User: The target is a DUF732 domain-containing protein from Amycolatopsis, possibly just one domain of it, and the binder is a nanobody.

Target sequence: MNRTIARATGAAVVLAGLMTLAPSVASAEETRAFLGTTVEKTSASAKRTALQQAYDHASAYGYTQDQCVIIHLYSVKISFVMYRGEAGIHCTK

Starting design: QVQLQESGGGLVQPGGSLRLSCAASGTDFSLDPMGWYRQAPGKERELVASITGADRTNYAESVEGRFTISRDNVKNTLYLQMNSLKPEDTAMYYCRDLFSDSWGQGTQVTVSS

Computed backbone of the complex, before any changes:
């Protein structure tokens, strides 16, 4: 029992078109995400140490800071005197 | 502790250029991640450009290729070079130390014929 076939032909063309639109693959880009999470007595210190922790994680995988963009950087007050800092970076080499 | 003062805004025709400056005083902001934001009337404040302590830059899609963020750590000053200005770039522009929770008063950029 044969089904309609028109959809498969159109889908194959679209998928091939999307694959050919992929950016250059001549260089093997390595893009990785790294996170930092710390607790400090000020909002600024919490963000600063979280970002440094994210960079330290990236360094262990061979990324330098100039290869990384900041995706998020914020703090949350978690008690009367403490802040949690959160940092996310994406690094590409 | 870091006090930021934006300047360099003004009225400019479409296609024109402006250079914004953000002078820091008090504690040195060298190596801090910094950003330029803008807010048009009736819209939310949006990130325009950022620069990391390692001078890695990032731009909003709407300004990429037209705007350039840079800093001079000797002068403790952040810059935004804005070229090929469009009416859509009309907004109040703010400089920010990304470790800070506070905002400056901003500098107005108006692009109209």
């Amino acid at each position: 029992m044969n089904r309609t076939i028109a959809r498969a032909t159109g889908a194959a063309v679209v998928l091939a078109g999307l694959m050919t639109l992929a950016p250059s693959v001549a260089s093997a880009e390595e893009t990785r995400a790294f996170l930092g999470t710390t607790v400090e007595k000020t909002s600024a210190s919490a963000k600063r140490t979280a970002l440094q922790q994210a960079y330290d994680h990236a360094s262990a995988y061979g990324y330098t800071q100039d290869q990384c963009v900041i995706i998020h950087l914020y703090s949350v007050k978690i008690s009367f005197v403490m802040y949690r800092g959160e940092a996310g970076i994406h690094c590409t080499k | 502790q870091v006090q930021l003062q934006e300047s360099g805004g003004g009225l400019v025709q479409p296609g024109g250029s402006l250079r914004l400056s953000c002078a820091a005083s008090g504690t040195d902001f060298s190596l801090d991640p910094m950003g330029w934001y803008r807010q048009a009337p009736g819209k939310e404040r949006e990130l325009v450009a950022s620069i990391t302590g390692a001078d890695r830059t990032n731009y909003a899609e709407s300004v990429e290729g037209r705007f350039t963020i840079s800093r001079d750590n000797v002068k403790n000053t952040l810059y935004l070079q804005m070229n090929s200005l469009k009416p859509e770039d009309t907004a109040m522009y703010y400089c920010r130390d990304l470790f800070s929770d506070s905002w400056g008063q901003g500098t107005q950029v108006t692009v109209s014929s």

How does this design sit on the target?

Expert: It binds mainly through CDR2 and CDR3, with help from CDR1. All structures and outcomes here are model predictions, with no experimental test behind them. Numbering runs sequentially along each chain, without an antibody scheme.

CDR3 meets a target helix. The backbones of binder L98, F99 and S100 hydrogen bond to target K47, and the F99 ring rests against target K47, R48, L51 and L73. Binder D101 forms a salt bridge with K47 and a hydrogen bond with target S43, while binder R96 puts a like charge near K47.

In CDR1, D32 pairs with target R48, and P33 touches target I70. The CDR2 residues T52, A54, R56 and N58 lie along the target stretch from Q65 to I70, where a helix gives way to a strand. This design is the first template, meaning the best so far, against which a substitution is compared.

User: What does G53S do in CDR2?

Expert: It is predicted to be harmless, with about the same affinity. The glycine has no consistent target contact, and serine only grazes target Q65. Elsewhere, binder S50 gains a hydrogen bond to the backbone of target I70 and binder L98 meets target L73, without a net benefit. The template keeps G53.

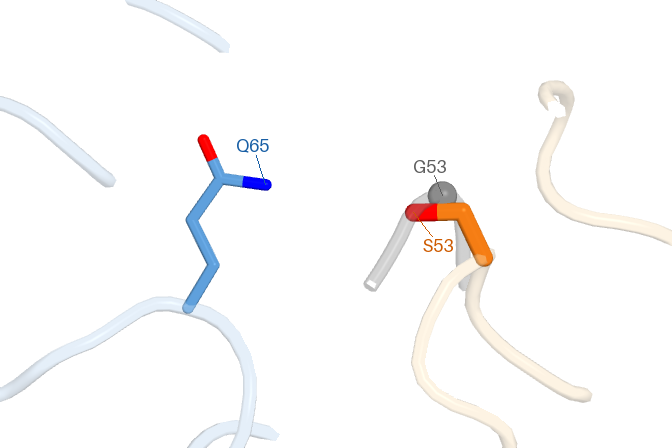
G53S near target Q65, with the old side chain in gray, the new one in orange and target residues in blue. In every panel, a dashed line is a polar contact in that particular model; the description keeps to bonds found in a majority of the models.

User: What about N58I, further along that loop?

Expert: Predicted affinity is much lower. Isoleucine touches target V69 just as asparagine does, while the hydrogen bonds from binder S100 to target K47 and binder D101 to target S43 disappear. A branched, nonpolar side chain may sit poorly beside the strand's polar backbone, though the contacts do not fully explain the drop.

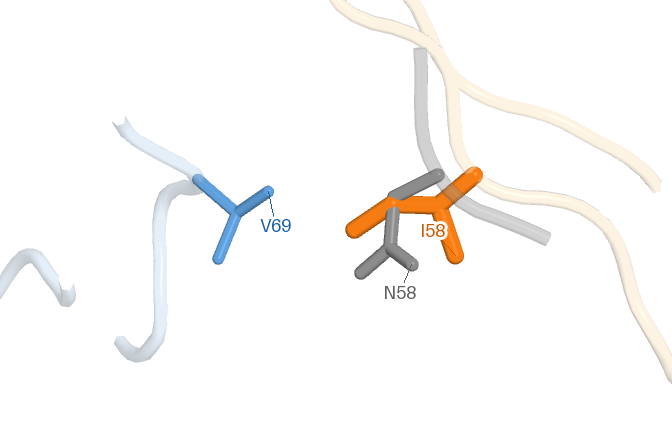
N58I beside target V69.

User: How does L98I fare in CDR3?

Expert: This substitution is predicted to be very harmful. L98 hydrogen bonds to target K47 through its backbone, whereas the isoleucine design has no reliable placement on the target. Isoleucine branches closer to the main chain, which could disturb the loop shape behind that bond.

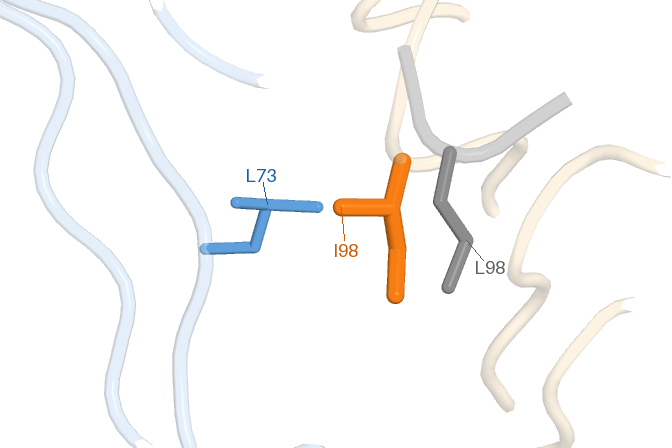
L98I with target L73.

User: And F99Y, next door?

Expert: Predicted affinity is lower. Tyrosine keeps the backbone bond to target K47 and the contacts with K47, R48, L51 and L73. However, binder D32 loses its salt bridge to R48, and the S100 and D101 hydrogen bonds to the target helix go too. The added hydroxyl may be awkward on this largely nonpolar patch and nudge neighboring contacts out of line.

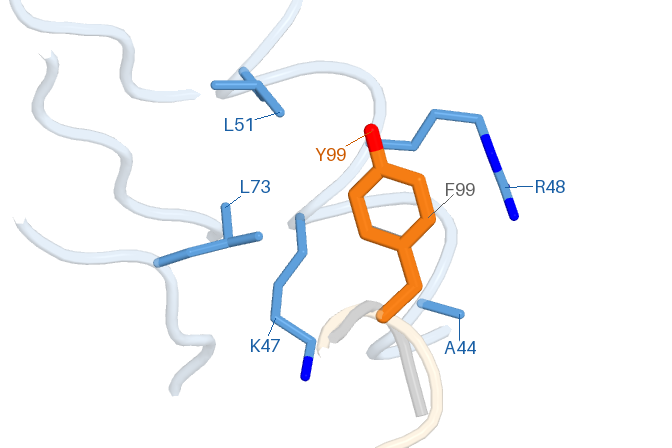
F99Y among target A44, K47, R48, L51 and L73.

User: What happens with L98N?

Expert: The design has much lower predicted affinity. Its binding mode is uncertain, so the backbone bond to target K47 can no longer be assumed. Asparagine is close to leucine in size but polar, which suggests that leucine's hydrophobic character matters along with its shape.

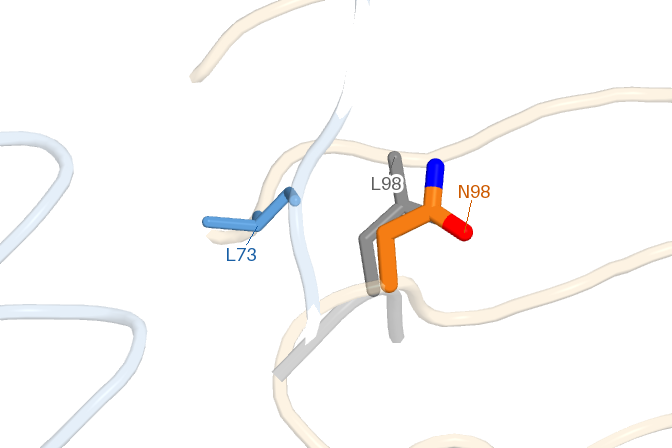
L98N with target L73.

User: What is the effect of D101S, also in CDR3?

Expert: It is predicted to be strongly harmful. The aspartate hydrogen bonds to target S43 and forms a salt bridge with target K47; with serine, no dependable complex emerges. Serine is shorter and neutral, so the likely cost is the lost charge pairing with K47.

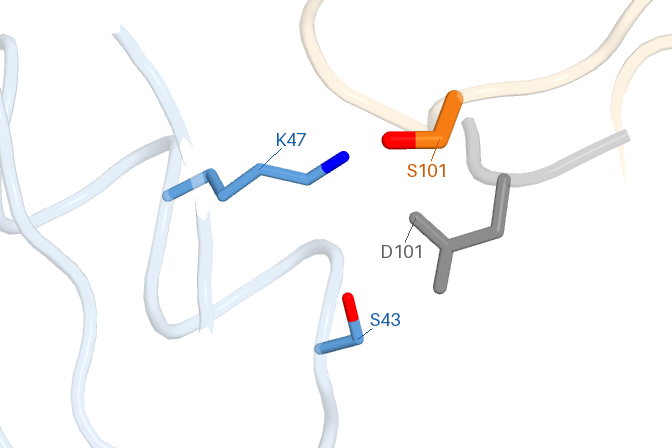
D101S laid onto the template's pose, with target S43 and K47.

User: How about D32W in CDR1?

Expert: Predicted affinity falls sharply. D32 offers a negative charge to target R48, and the tryptophan design cannot be positioned with any certainty. The substitution removes that charge and adds a large ring, and either could be responsible.

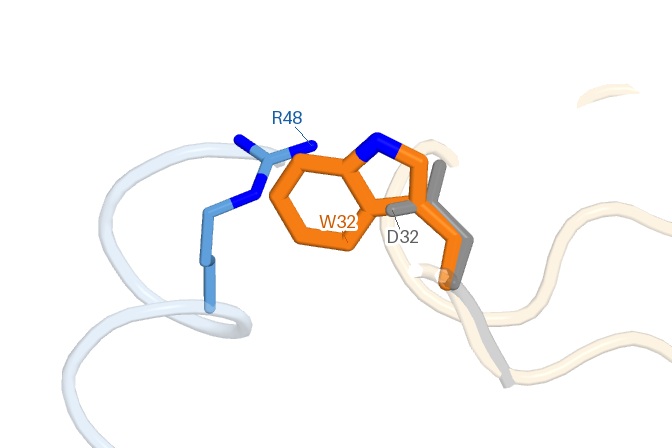
D32W laid onto the template's pose, with target R48.

User: What does F99W do?

Expert: Tryptophan here is predicted to be very harmful. Phenylalanine fits against target K47, R48, L51 and L73, but the larger ring leaves the binding arrangement unresolved. Together with the tyrosine result, this suggests a site with little tolerance for extra bulk or polar atoms.

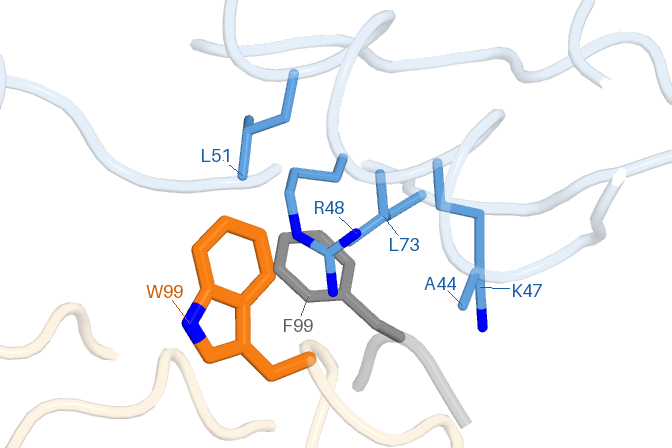
F99W among target A44, K47, R48, L51 and L73.

User: And R96Y, in CDR3?

Expert: Predicted affinity is far lower. The like charge near target K47 is gone, but tyrosine makes no lasting target contact and the binder shifts. Binder L98 now touches target L73, while binder N58 leaves target V69 and the S100 and D101 hydrogen bonds to the helix are lost. Arginine may support the shape of CDR3, so an apparent charge conflict is not necessarily a defect to remove.

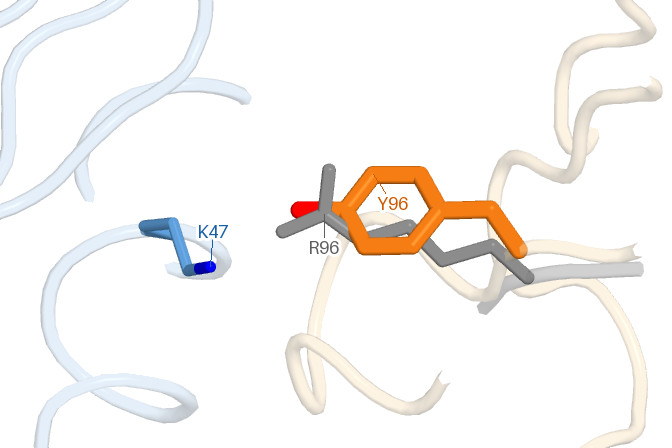
R96Y near target K47.

User: What comes of L98Y?

Expert: It is predicted to be severely harmful. In place of an arrangement with the L98 backbone bonded to target K47, there is no trustworthy pose. With isoleucine, asparagine and tyrosine all faring badly, leucine's particular shape probably helps hold the loop against the target.

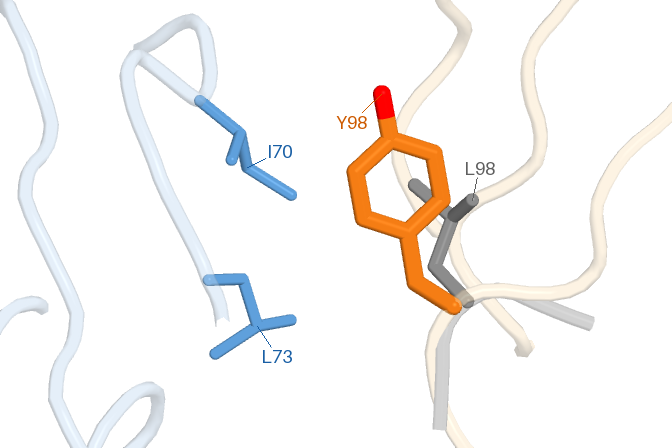
L98Y with target I70 and L73.

User: How does N58K fare in CDR2?

Expert: Predicted affinity is higher. Where asparagine simply touches target V69, lysine hydrogen bonds to the backbone of target I70. Its long, flexible side chain ends in a donor suited to an exposed strand carbonyl, something isoleucine cannot offer. That bond may explain the gain, which comes despite the loss of the binder S100 bond to target K47. This design becomes the template.

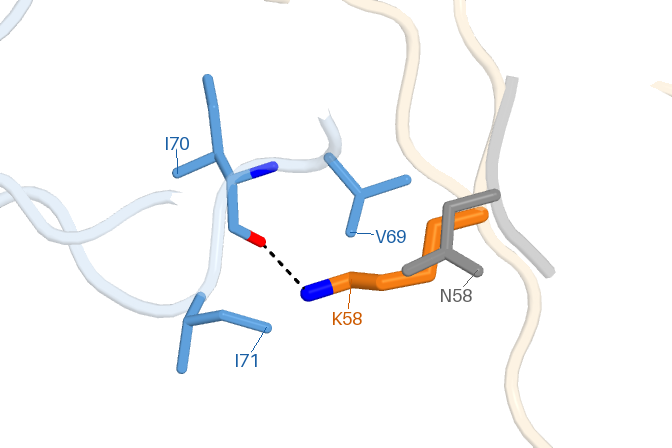
N58K beside target V69, I70 and I71.

User: What about T52Y in the same loop?

Expert: On the K58 template, it is predicted to be very harmful. Threonine sits against target I70, and with tyrosine the binder finds no well-defined position. The ring is probably too large for the space between CDR2 and the target.

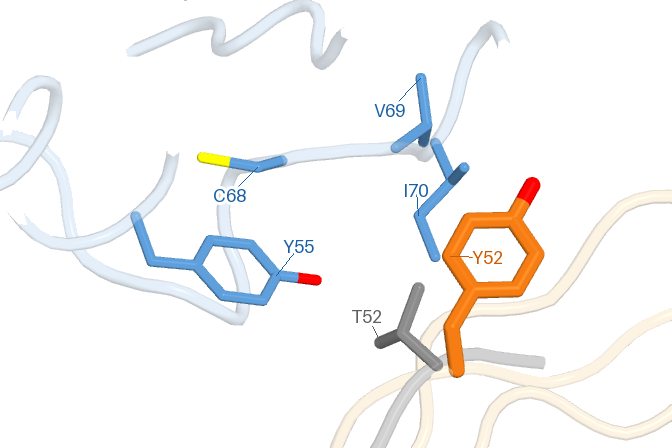
T52Y with target Y55, C68, V69 and I70.

User: And K58P?

Expert: Proline gives much lower predicted affinity. Lysine bonds to the backbone of target I70, whereas the proline design has no credible docked structure. Proline has no hydrogen bond donor and restricts the binder's main chain, and both could hurt. K58 stays.

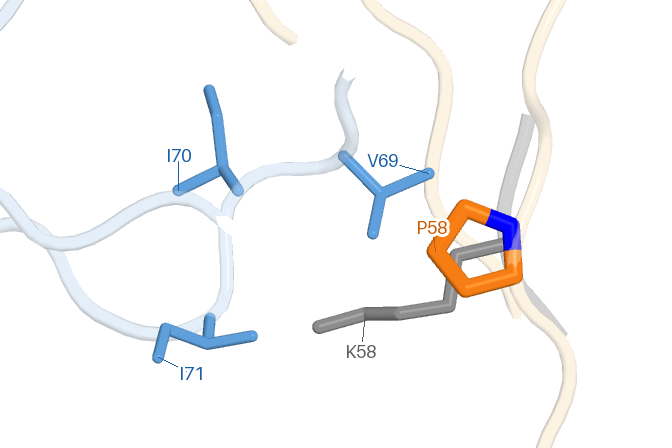
K58P beside target V69, I70 and I71.

User: What does T52N do?

Expert: It is predicted to be helpful. Threonine's contact with target I70 gives way to hydrogen bonds with target Y55 and the backbones of target Q65 and C68. The binder S100 bond to target K47 also returns. Asparagine's compact amide can both donate and accept hydrogen bonds, which seems to suit this polar recess. The template now carries N52 and K58.

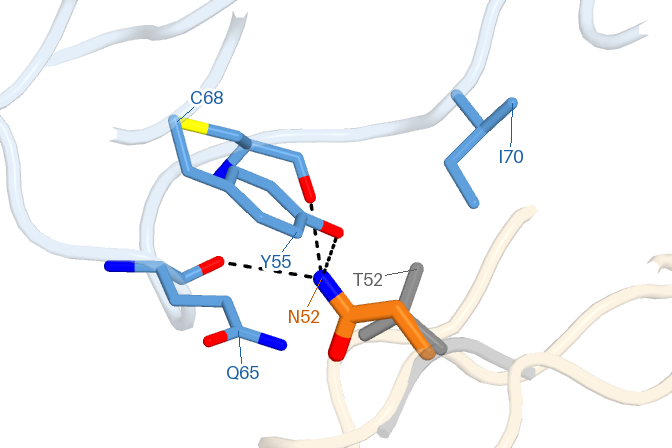
T52N with target Y55, Q65, C68 and I70.

User: How about D55N, in the binder's CDR2?

Expert: The substitution is predicted to be harmless, leaving affinity about level. Neither aspartate nor asparagine makes a persistent target contact, so the charge here appears to matter little. The template retains D55.

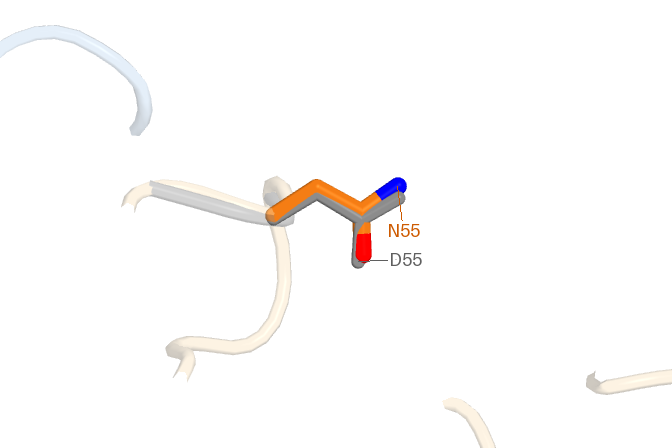
D55N, with no target residue close enough to be drawn.

User: What happens with N52F?

Expert: Predicted affinity drops steeply. Phenylalanine's side chain cannot replace the hydrogen bonds to target Y55, Q65 and C68, and the complex becomes uncertain. Tyrosine fares badly here too despite its hydroxyl, so ring size is a likely part of the problem.

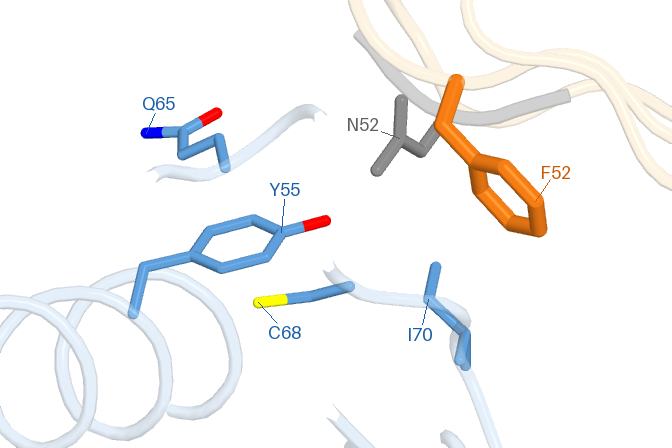
N52F with target Y55, Q65, C68 and I70.

User: And S100T in CDR3?

Expert: Predicted affinity is essentially unchanged. Serine's backbone bond to target K47 is replaced by a faint contact between threonine and target A44, and binder D101 loses its hydrogen bond to target S43. Those two bonds therefore seem dispensable in this template, a reason for caution in blaming earlier drops on them. S100 is kept.

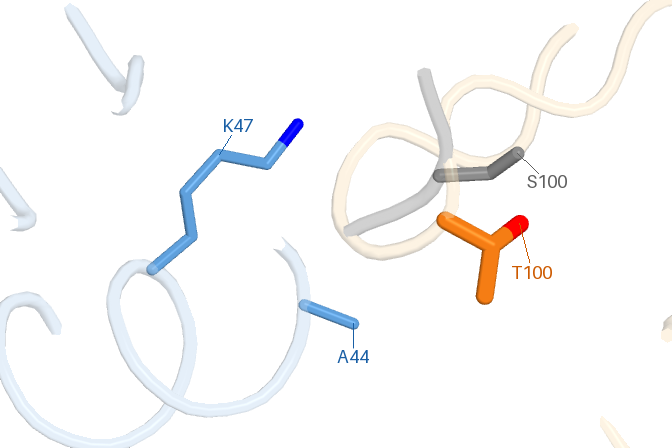
S100T near target A44 and K47.

User: Which design is best overall, and what does this target want from a binder?

Expert: The best design combines N58K and T52N. Its predicted affinity is much higher than that of the start, and its interface is modelled with confidence.

Final design: QVQLQESGGGLVQPGGSLRLSCAASGTDFSLDPMGWYRQAPGKERELVASINGADRTKYAESVEGRFTISRDNVKNTLYLQMNSLKPEDTAMYYCRDLFSDSWGQGTQVTVSS

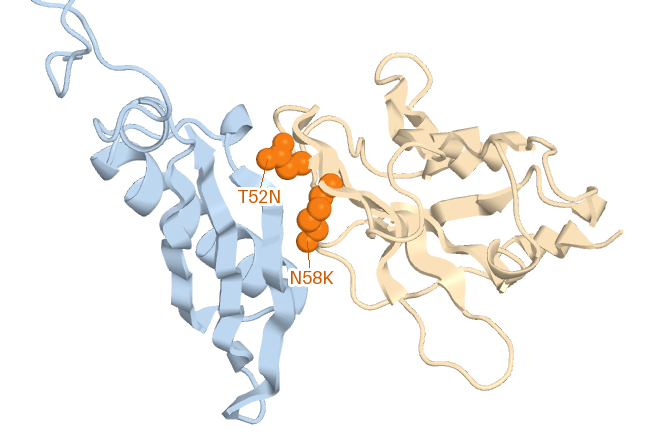
The whole final complex, with the target in pale blue, the binder in pale orange and the side chains that differ from the start as orange spheres.

Along the target stretch from Q65 to I70, the predictions favor side chains that hydrogen bond to exposed backbone. That means a compact amide at binder position 52, which also reaches target Y55, and a long donor such as lysine at 58. In this design, binder R56 bonds to the backbones of target D66 and Q67 as well.

At the helix bearing target K47 and R48, they favor keeping the binder's acidic D101 and D32 as charge partners, F99 on the patch formed with target L51 and L73, and L98 and R96 as likely supports for CDR3. Binder positions 53, 55 and 100 tolerate the modest substitutions tried, without predicted gain.

They disfavor aromatic rings at binder positions 32, 52, 96 and 98, larger rings at 99, isoleucine or proline at 58, isoleucine or asparagine at 98, and neutral serine at 101.